The target is nitrogen regulatory protein P-II.

Target sequence: MSKYDLIIVICNHGFSEEVMETAKSHGARGGTIMHGRGTAAHEVKKFFGITISPEKDIILIVVEEQYTNPIMQAINSEHGINKEPHAICLSLPVDDTIGFNFDSQE

Starting minibinder sequence: DSYQEGDYRVELEVYFNENGHIVLVPRVYIKGVLEAERPLDLNSPDHKVVLEQTPDGKLHLIDKDKDGKPLAMFASDGYVKLYN

The two are predicted to dock like this:
């Protein structure tokens, strides 16, 4: 009966492991770290005011919905825009799951 | 072993569009050349974000269109597949 959310974290390059450790401490089971080679697209700046520089890491974390807020709050507190990682957290719902809850998985 | 080229790289761009939707743009480079990119409006009602766990326990995040046709898959090891 669990619903899932996708958390997207954008942080300064080199801080993804620390961010991921914080997420795991608050319920995340893991995540995928990708390099953000985003360009400073002028239209992106105008729509949202965020510029994705080549020096960013982008972390995709899928979590059960009850962990979303604790994880995002912890990341914002420990790594947020006032901290060296300058982390920004976004979330959106996962619409469906496939293959979860296999019998006798372990 | 889903690709045979030695210089595979994926970059990810994230932005909000004019409707406030989160748009994710994976860009796949092979040997330093941009081979594919696809803006994915993950808040659009025409997209469904699906989480798949394979029998061996790996996680795939899949964006599908409204008809259930896959558009992109993000694997937990960082591999990205763009369908068409």
């Amino acid at each position: 009966m669990s619903k899932y959310d996708l958390i997207i974290v954008i942080c300064n390059h080199g801080f993804s492991e620390e961010v991921m450790e914080t997420a795991k401490s608050h319920g995340a089971r893991g995540g995928t770290i990708m390099h953000g080679r985003g360009t400073a697209a002028h239209e992106v700046k105008k729509f949202f005011g965020i510029t994705i520089s080549p020096e960013k890491d982008i972390i995709l974390i899928v979590v059960e919905e009850q962990y979303t807020n604790p994880i995002m709050q912890a990341i914002n507190s420990e790594h947020g825009i006032n901290k060296e990682p300058h982390a920004i957290c976004l979330s959106l719902p996962v619409d469906d799951t496939i293959g979860f809850n296999f019998d006798s998985q372990e | 072993d889903s690709y045979q080229e030695g210089d595979y790289r994926v970059e990810l761009e994230v932005y909000f569009n004019e409707n406030g939707h989160i748009v994710l743009v994976p860009r796949v480079y092979i040997k330093g050349v941009l081979e594919a990119e696809r803006p994915l409006d993950l808040n659009s009602p025409d997209h469904k974000v699906v989480l798949e766990q394979t029998p061996d326990g790996k996680l795939h995040l899949i964006d599908k269109d409204k008809d259930g046709k896959p558009l992109a898959m993000f694997a937990s090891d960082g591999y990205v597949k763009l369908y068409n």

All structures and binding outcomes here come from computed models of the complex and their scores, not from measurements.

The first step puts phenylalanine in place of Tyr15 on the binder's second strand, and predicted binding is about the same. The tyrosine has no steady target contact and the phenylalanine only grazes target Thr39, so the hydroxyl seems to matter little. The starting design stays as the baseline, the best design so far, on which each step is made.

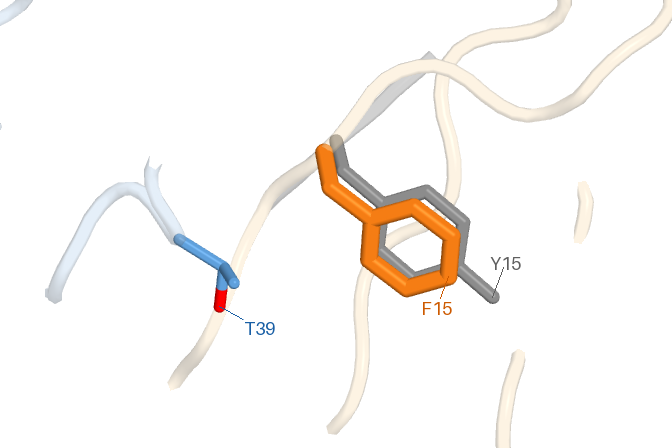
Phenylalanine (orange) in place of Tyr15 (gray), with target Thr39 (blue) and the old binder overlaid on the new pose. In every panel, a dashed line is a polar contact in that particular model; only those that persist from model to model count as bonds in the text.

With phenylalanine in place of Leu61 and serine in place of Phe74, the design is a far poorer predicted binder. The original residues, on the sixth and seventh strands, rest against target Leu6 and Leu60 respectively, while the variant cannot be placed reliably. Crowding at one position or lost hydrophobic surface at the other could be responsible.

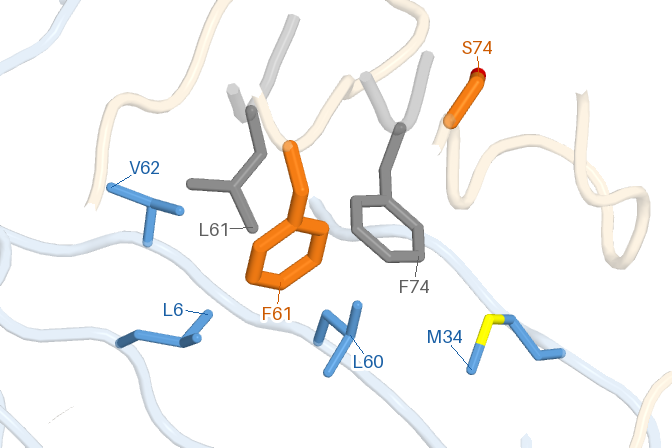
Phenylalanine in place of Leu61 and serine in place of Phe74, near target Leu6, Met34, Leu60 and Val62.

Tyrosine in place of Phe74, on its own, makes the modelled interaction weaker. The ring moves from target Leu60 to Met34, the pose shifts, and hydrogen bonds to target His35 and Thr32 disappear. The added hydroxyl probably sits poorly on this nonpolar patch.

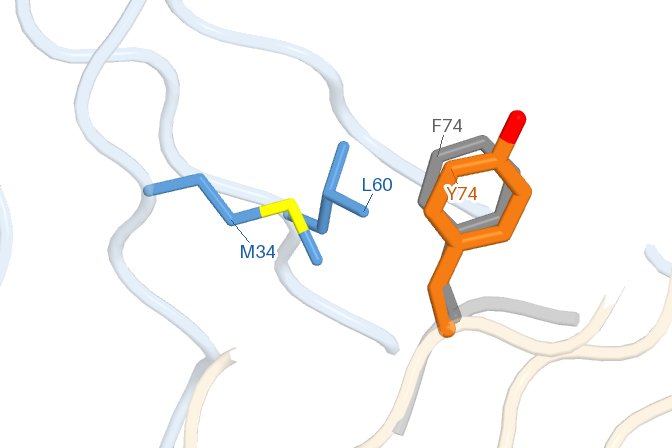
Tyrosine in place of Phe74, with target Met34 and Leu60.

Next comes alanine in place of Lys48 together with tyrosine in place of Phe74, a pair that is far inferior by the score. Lys48, on the binder's fifth strand, lies against target Asp95 in the baseline, and the variant has no dependable binding mode. Since the tyrosine alone costs less, the long, positive side chain appears useful beside that acidic residue.

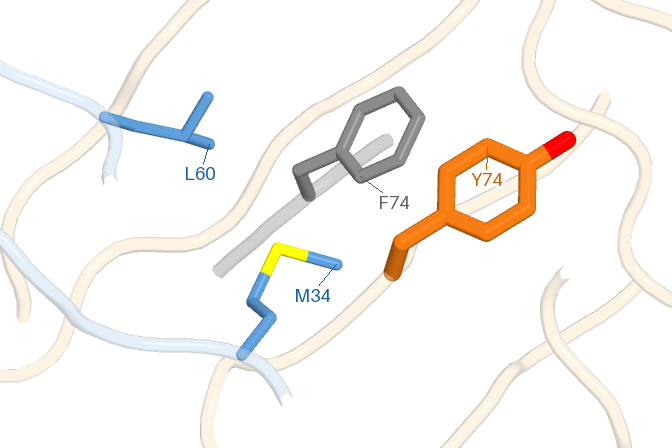
Tyrosine in place of Phe74 in the double mutant, with target Met34 and Leu60.

Alanine in place of Leu42 plus isoleucine in place of Leu51 is expected to give a weaker binder. Loop position 42 still reaches target Leu92, while position 51 on the fifth strand keeps target Val62 and Phe100 but trades Tyr4 for Val94. The pose shifts, gaining a hydrogen bond to target Asn101 and losing those to His35 and Thr32. Either mutation could be the cause.

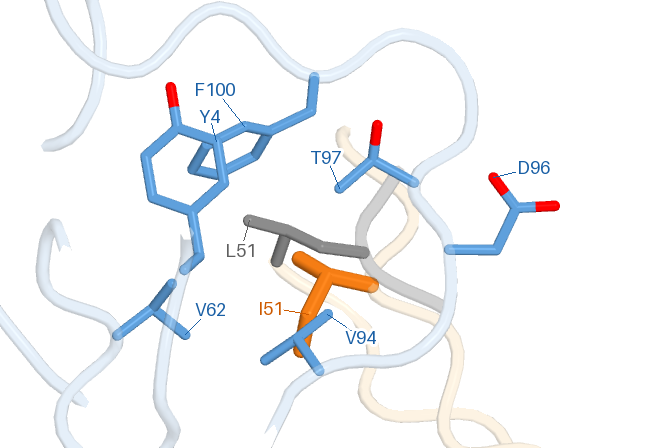
Isoleucine in place of Leu51, among target Tyr4, Val62, Val94 and Phe100.

With methionine in place of Phe74 and leucine in place of Val80, the modelled interaction gets much weaker, and the binder's placement becomes uncertain. Val80, on the eighth strand, only skims target Met34. Losing the flat ring against target Leu60 is a plausible cause, though the larger leucine may also interfere.

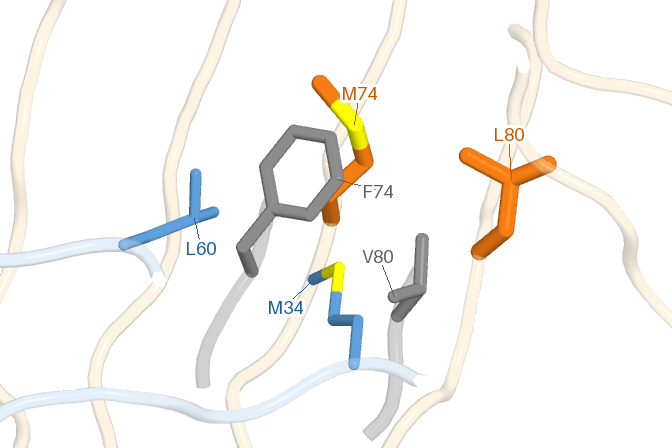
Methionine in place of Phe74 and leucine in place of Val80, with target Met34 and Leu60.

Serine in place of Ile22 and tyrosine in place of Pro55 make a much poorer predicted binder, with no trustworthy pose. Ile22 on the third strand meets target Leu90, a hydrophobic contact that serine would struggle to replace. Pro55 has no consistent target contact, but it may shape its binder loop.

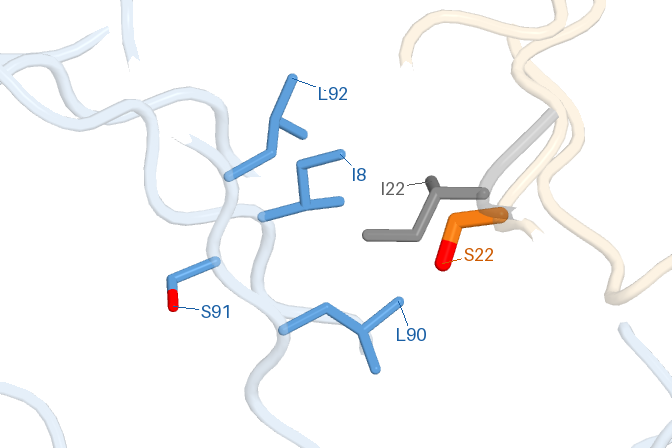
Serine in place of Ile22, overlaid on the baseline pose near target Ile8, Leu90 and Leu92.

Lysine in place of Glu52 is inferior by the score. This fifth-strand side chain leaves target Ile98 for Phe100, and as the pose shifts, the backbone hydrogen bond with target Asp95 passes from binder Val49 to Leu51. The charge reversal seems to disturb how the strands line up.

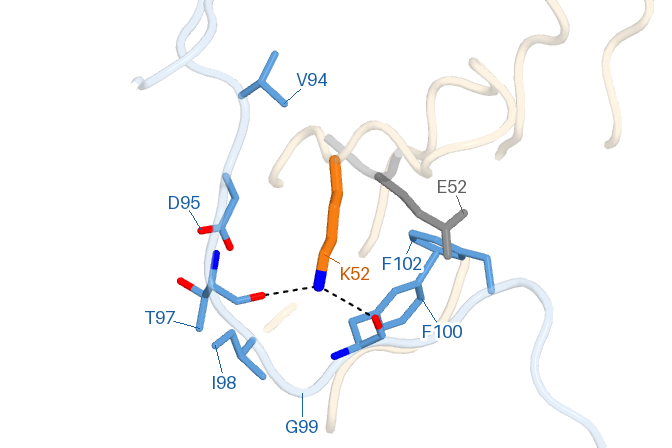
Lysine in place of Glu52, with target Asp95, Ile98 and Phe100 and the old binder overlaid on the new pose.

On the same strand, lysine in place of Val50 leaves the modelled interaction far weaker. Valine sits against target Asp96 and Ile98, whereas the lysine variant finds no reliable position. A positive charge might look attractive near an aspartate, but valine's compact shape and preference for strands probably count for more.

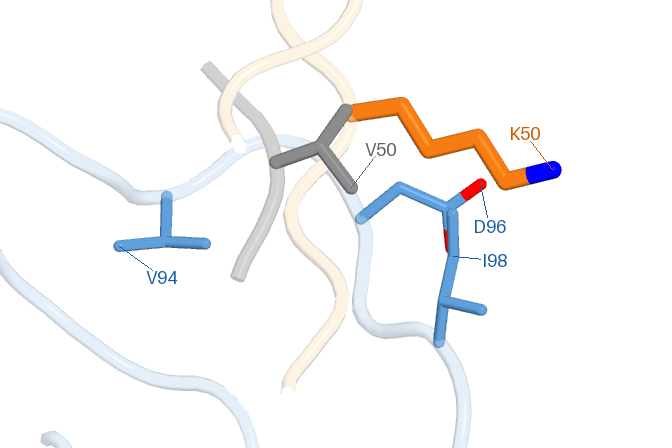
Lysine in place of Val50, overlaid on the baseline pose beside target Val94, Asp96 and Ile98.

A design with leucine in place of Val14 and glutamate in place of Val50 is expected to be a much weaker binder. Val14, on the second strand, nestles against target Ile10 and Ile58. Leucine may crowd that spot and glutamate may repel target Asp96, but the model is too uncertain to show either.

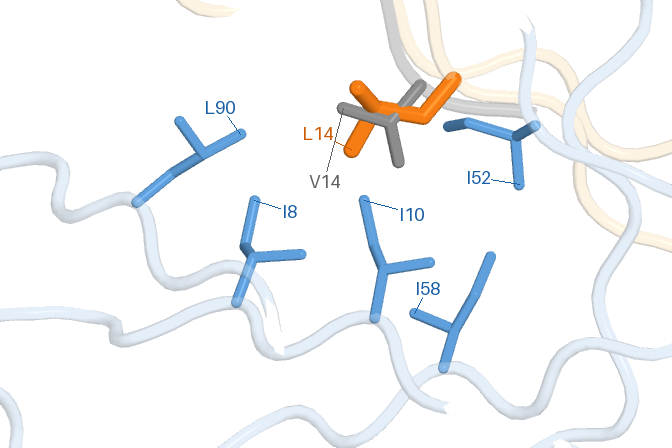
Leucine in place of Val14, near target Ile8, Ile10 and Ile58.

Alanine in place of Val49, combined with glutamate in place of Ala75, yields a poorer predicted binder. Position 49 keeps its backbone hydrogen bonds to target Asp95 and Asp96 but no longer reaches Leu92 and Val94. Position 75 makes only glancing contact before and after. The lost hydrophobic packing is the likelier explanation, although the step does not isolate it.

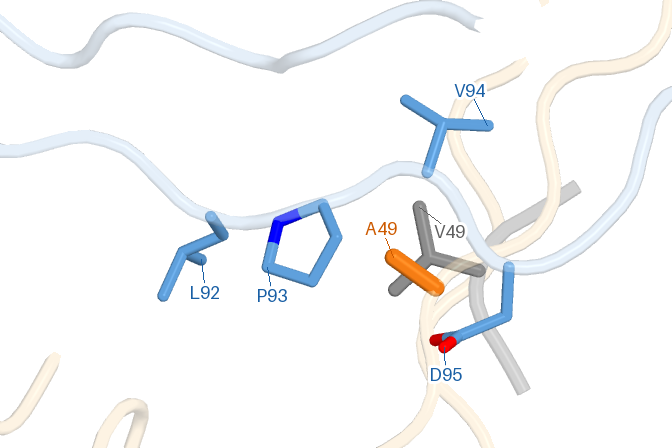
Alanine in place of Val49, with target Leu92, Val94 and Asp95.

Valine in place of Gly6 and glutamate in place of Gln53 leave the score essentially level, and neither is kept. Loop position 6 makes no steady contact either way. Glutamate, similar in shape to glutamine, preserves both the backbone hydrogen bond with target Ile98 and the contact with Phe100.

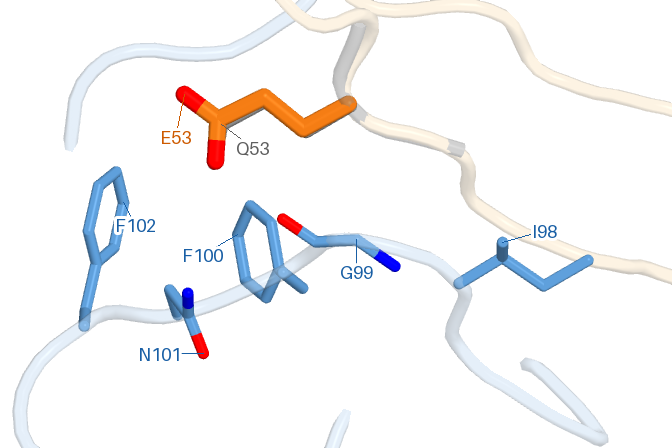
Glutamate in place of Gln53, with target Ile98 and Phe100 and the old binder overlaid on the new pose.

Putting leucine in place of Ser76 gives a design far inferior by the score. In the baseline this loop residue hydrogen-bonds through its backbone to target Thr32, and the variant cannot be docked with confidence. A bulky side chain may keep the loop from approaching so closely.

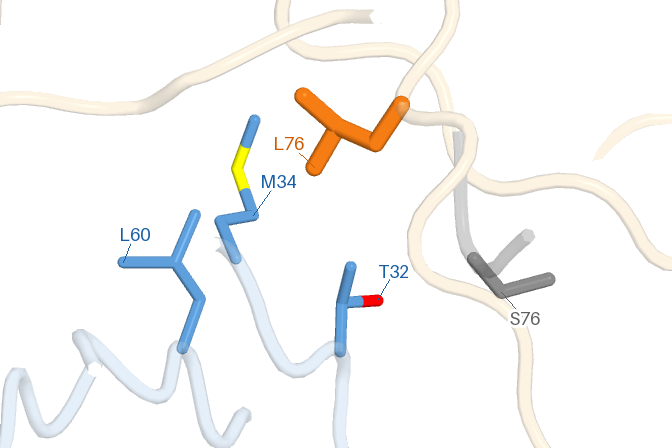
Leucine in place of Ser76, overlaid on the baseline pose near target Thr32, Met34 and Leu60.

With asparagine in place of Glu11 and methionine in place of Ile22, the modelled interaction gets much weaker and no dependable pose emerges. Binder Glu11 forms a salt bridge with target Arg37, which neutral asparagine cannot do. Flexible methionine may also fit target Leu90 less well, and the two effects cannot be separated.

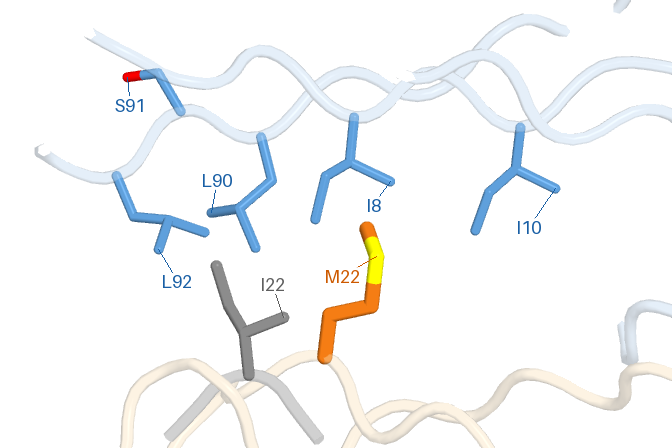
Methionine in place of Ile22, near target Ile8, Ile10 and Leu90.

Histidine in place of Leu12, on the second strand, makes a far better predicted binder and becomes the baseline. Like leucine, it lies against target Met34 and Ile58, but its backbone hydrogen bond moves from target His35 to Arg37. In the shifted pose, binder Val14 reaches target Lys56, binder Ile22 reaches target Ile10, and binder Phe16 moves from target Leu90 to Ile88. The binder gives up Leu42's contact with target Leu92 and Ser76's bond to target Thr32. The gain plausibly comes from this reseating, with the flat, partly polar ring suiting the strand's new position.

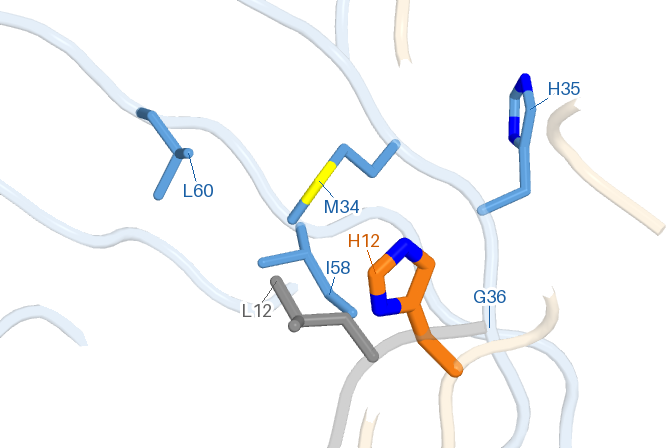
Histidine in place of Leu12, with target Met34, His35 and Ile58.

On that baseline, arginine in place of Lys48 and threonine in place of Leu61 make the modelled interaction stronger, and both are carried forward. Arginine keeps a positive charge against target Asp95. Threonine only brushes target Leu6 and Leu60, where leucine pressed on both and on Val62. Elsewhere, binder Glu13 gains a hydrogen bond to target Thr39, and binder His12 trades target Ile58 for His35. A smaller residue at 61 may let the binder settle, but the local contacts do not explain the gain, and neither mutation can be credited alone.

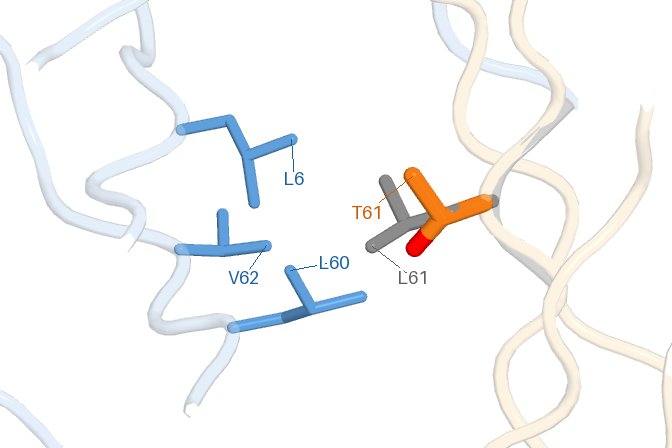
Threonine in place of Leu61, with target Leu6, Leu60 and Val62.

Tyrosine in place of Val14 with phenylalanine in place of Leu24 is far inferior to the baseline by the score. Tyrosine leaves target Ile58 and spreads over Arg37, Gly38 and Lys56, while phenylalanine on the third strand keeps target Ile58 and adds Ile8. Binder positions 13 and 14 both lose their hydrogen bonds to target Thr39, suggesting that the added bulk pries the strands apart.

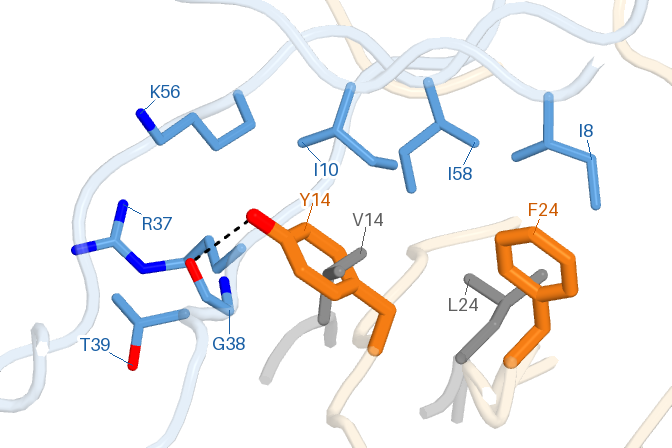
Tyrosine in place of Val14 and phenylalanine in place of Leu24, among target Ile8, Ile10, Arg37, Thr39, Lys56 and Ile58.

The best design overall carries histidine in place of Leu12, arginine in place of Lys48 and threonine in place of Leu61. It is a far better predicted binder than the start, with a confidently modelled interface.

Final sequence: DSYQEGDYRVEHEVYFNENGHIVLVPRVYIKGVLEAERPLDLNSPDHRVVLEQTPDGKLHTIDKDKDGKPLAMFASDGYVKLYN

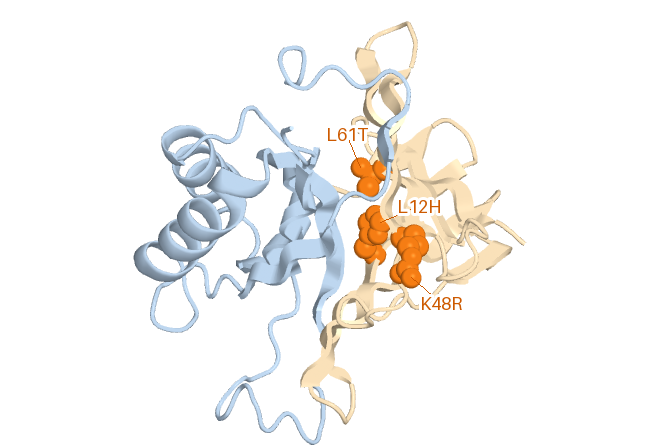
The final complex, with the target pale blue, the binder pale orange and the mutated side chains as orange spheres.

The predictions favor a binder that pairs backbone to backbone with two stretches of this target. Binder His12 and Val14 pair along target Arg37 to Thr39, with histidine preferred over leucine at 12 and a compact side chain apparently suiting 14. Binder Val49, Leu51 and Gln53 pair along target Asp95 to Ile98. That strand does best with a long, positive residue at 48, valines at 49 and 50, leucine at 51 and glutamate at 52, while 53 appears to accept glutamine or glutamate.

Nonpolar side chains cover the target's hydrophobic face, notably binder Phe74 on target Met34 and Leu60, and binder Ile22 on target Ile10 and Leu90. Position 61 can be as small as threonine. Single mutations argue against lysine at 50 or 52, tyrosine at 74 and leucine at 76. Paired mutations suggest, less firmly, avoiding extra bulk at 14 and 24, shorter side chains at 22 and 49, and loss of the charge at 11.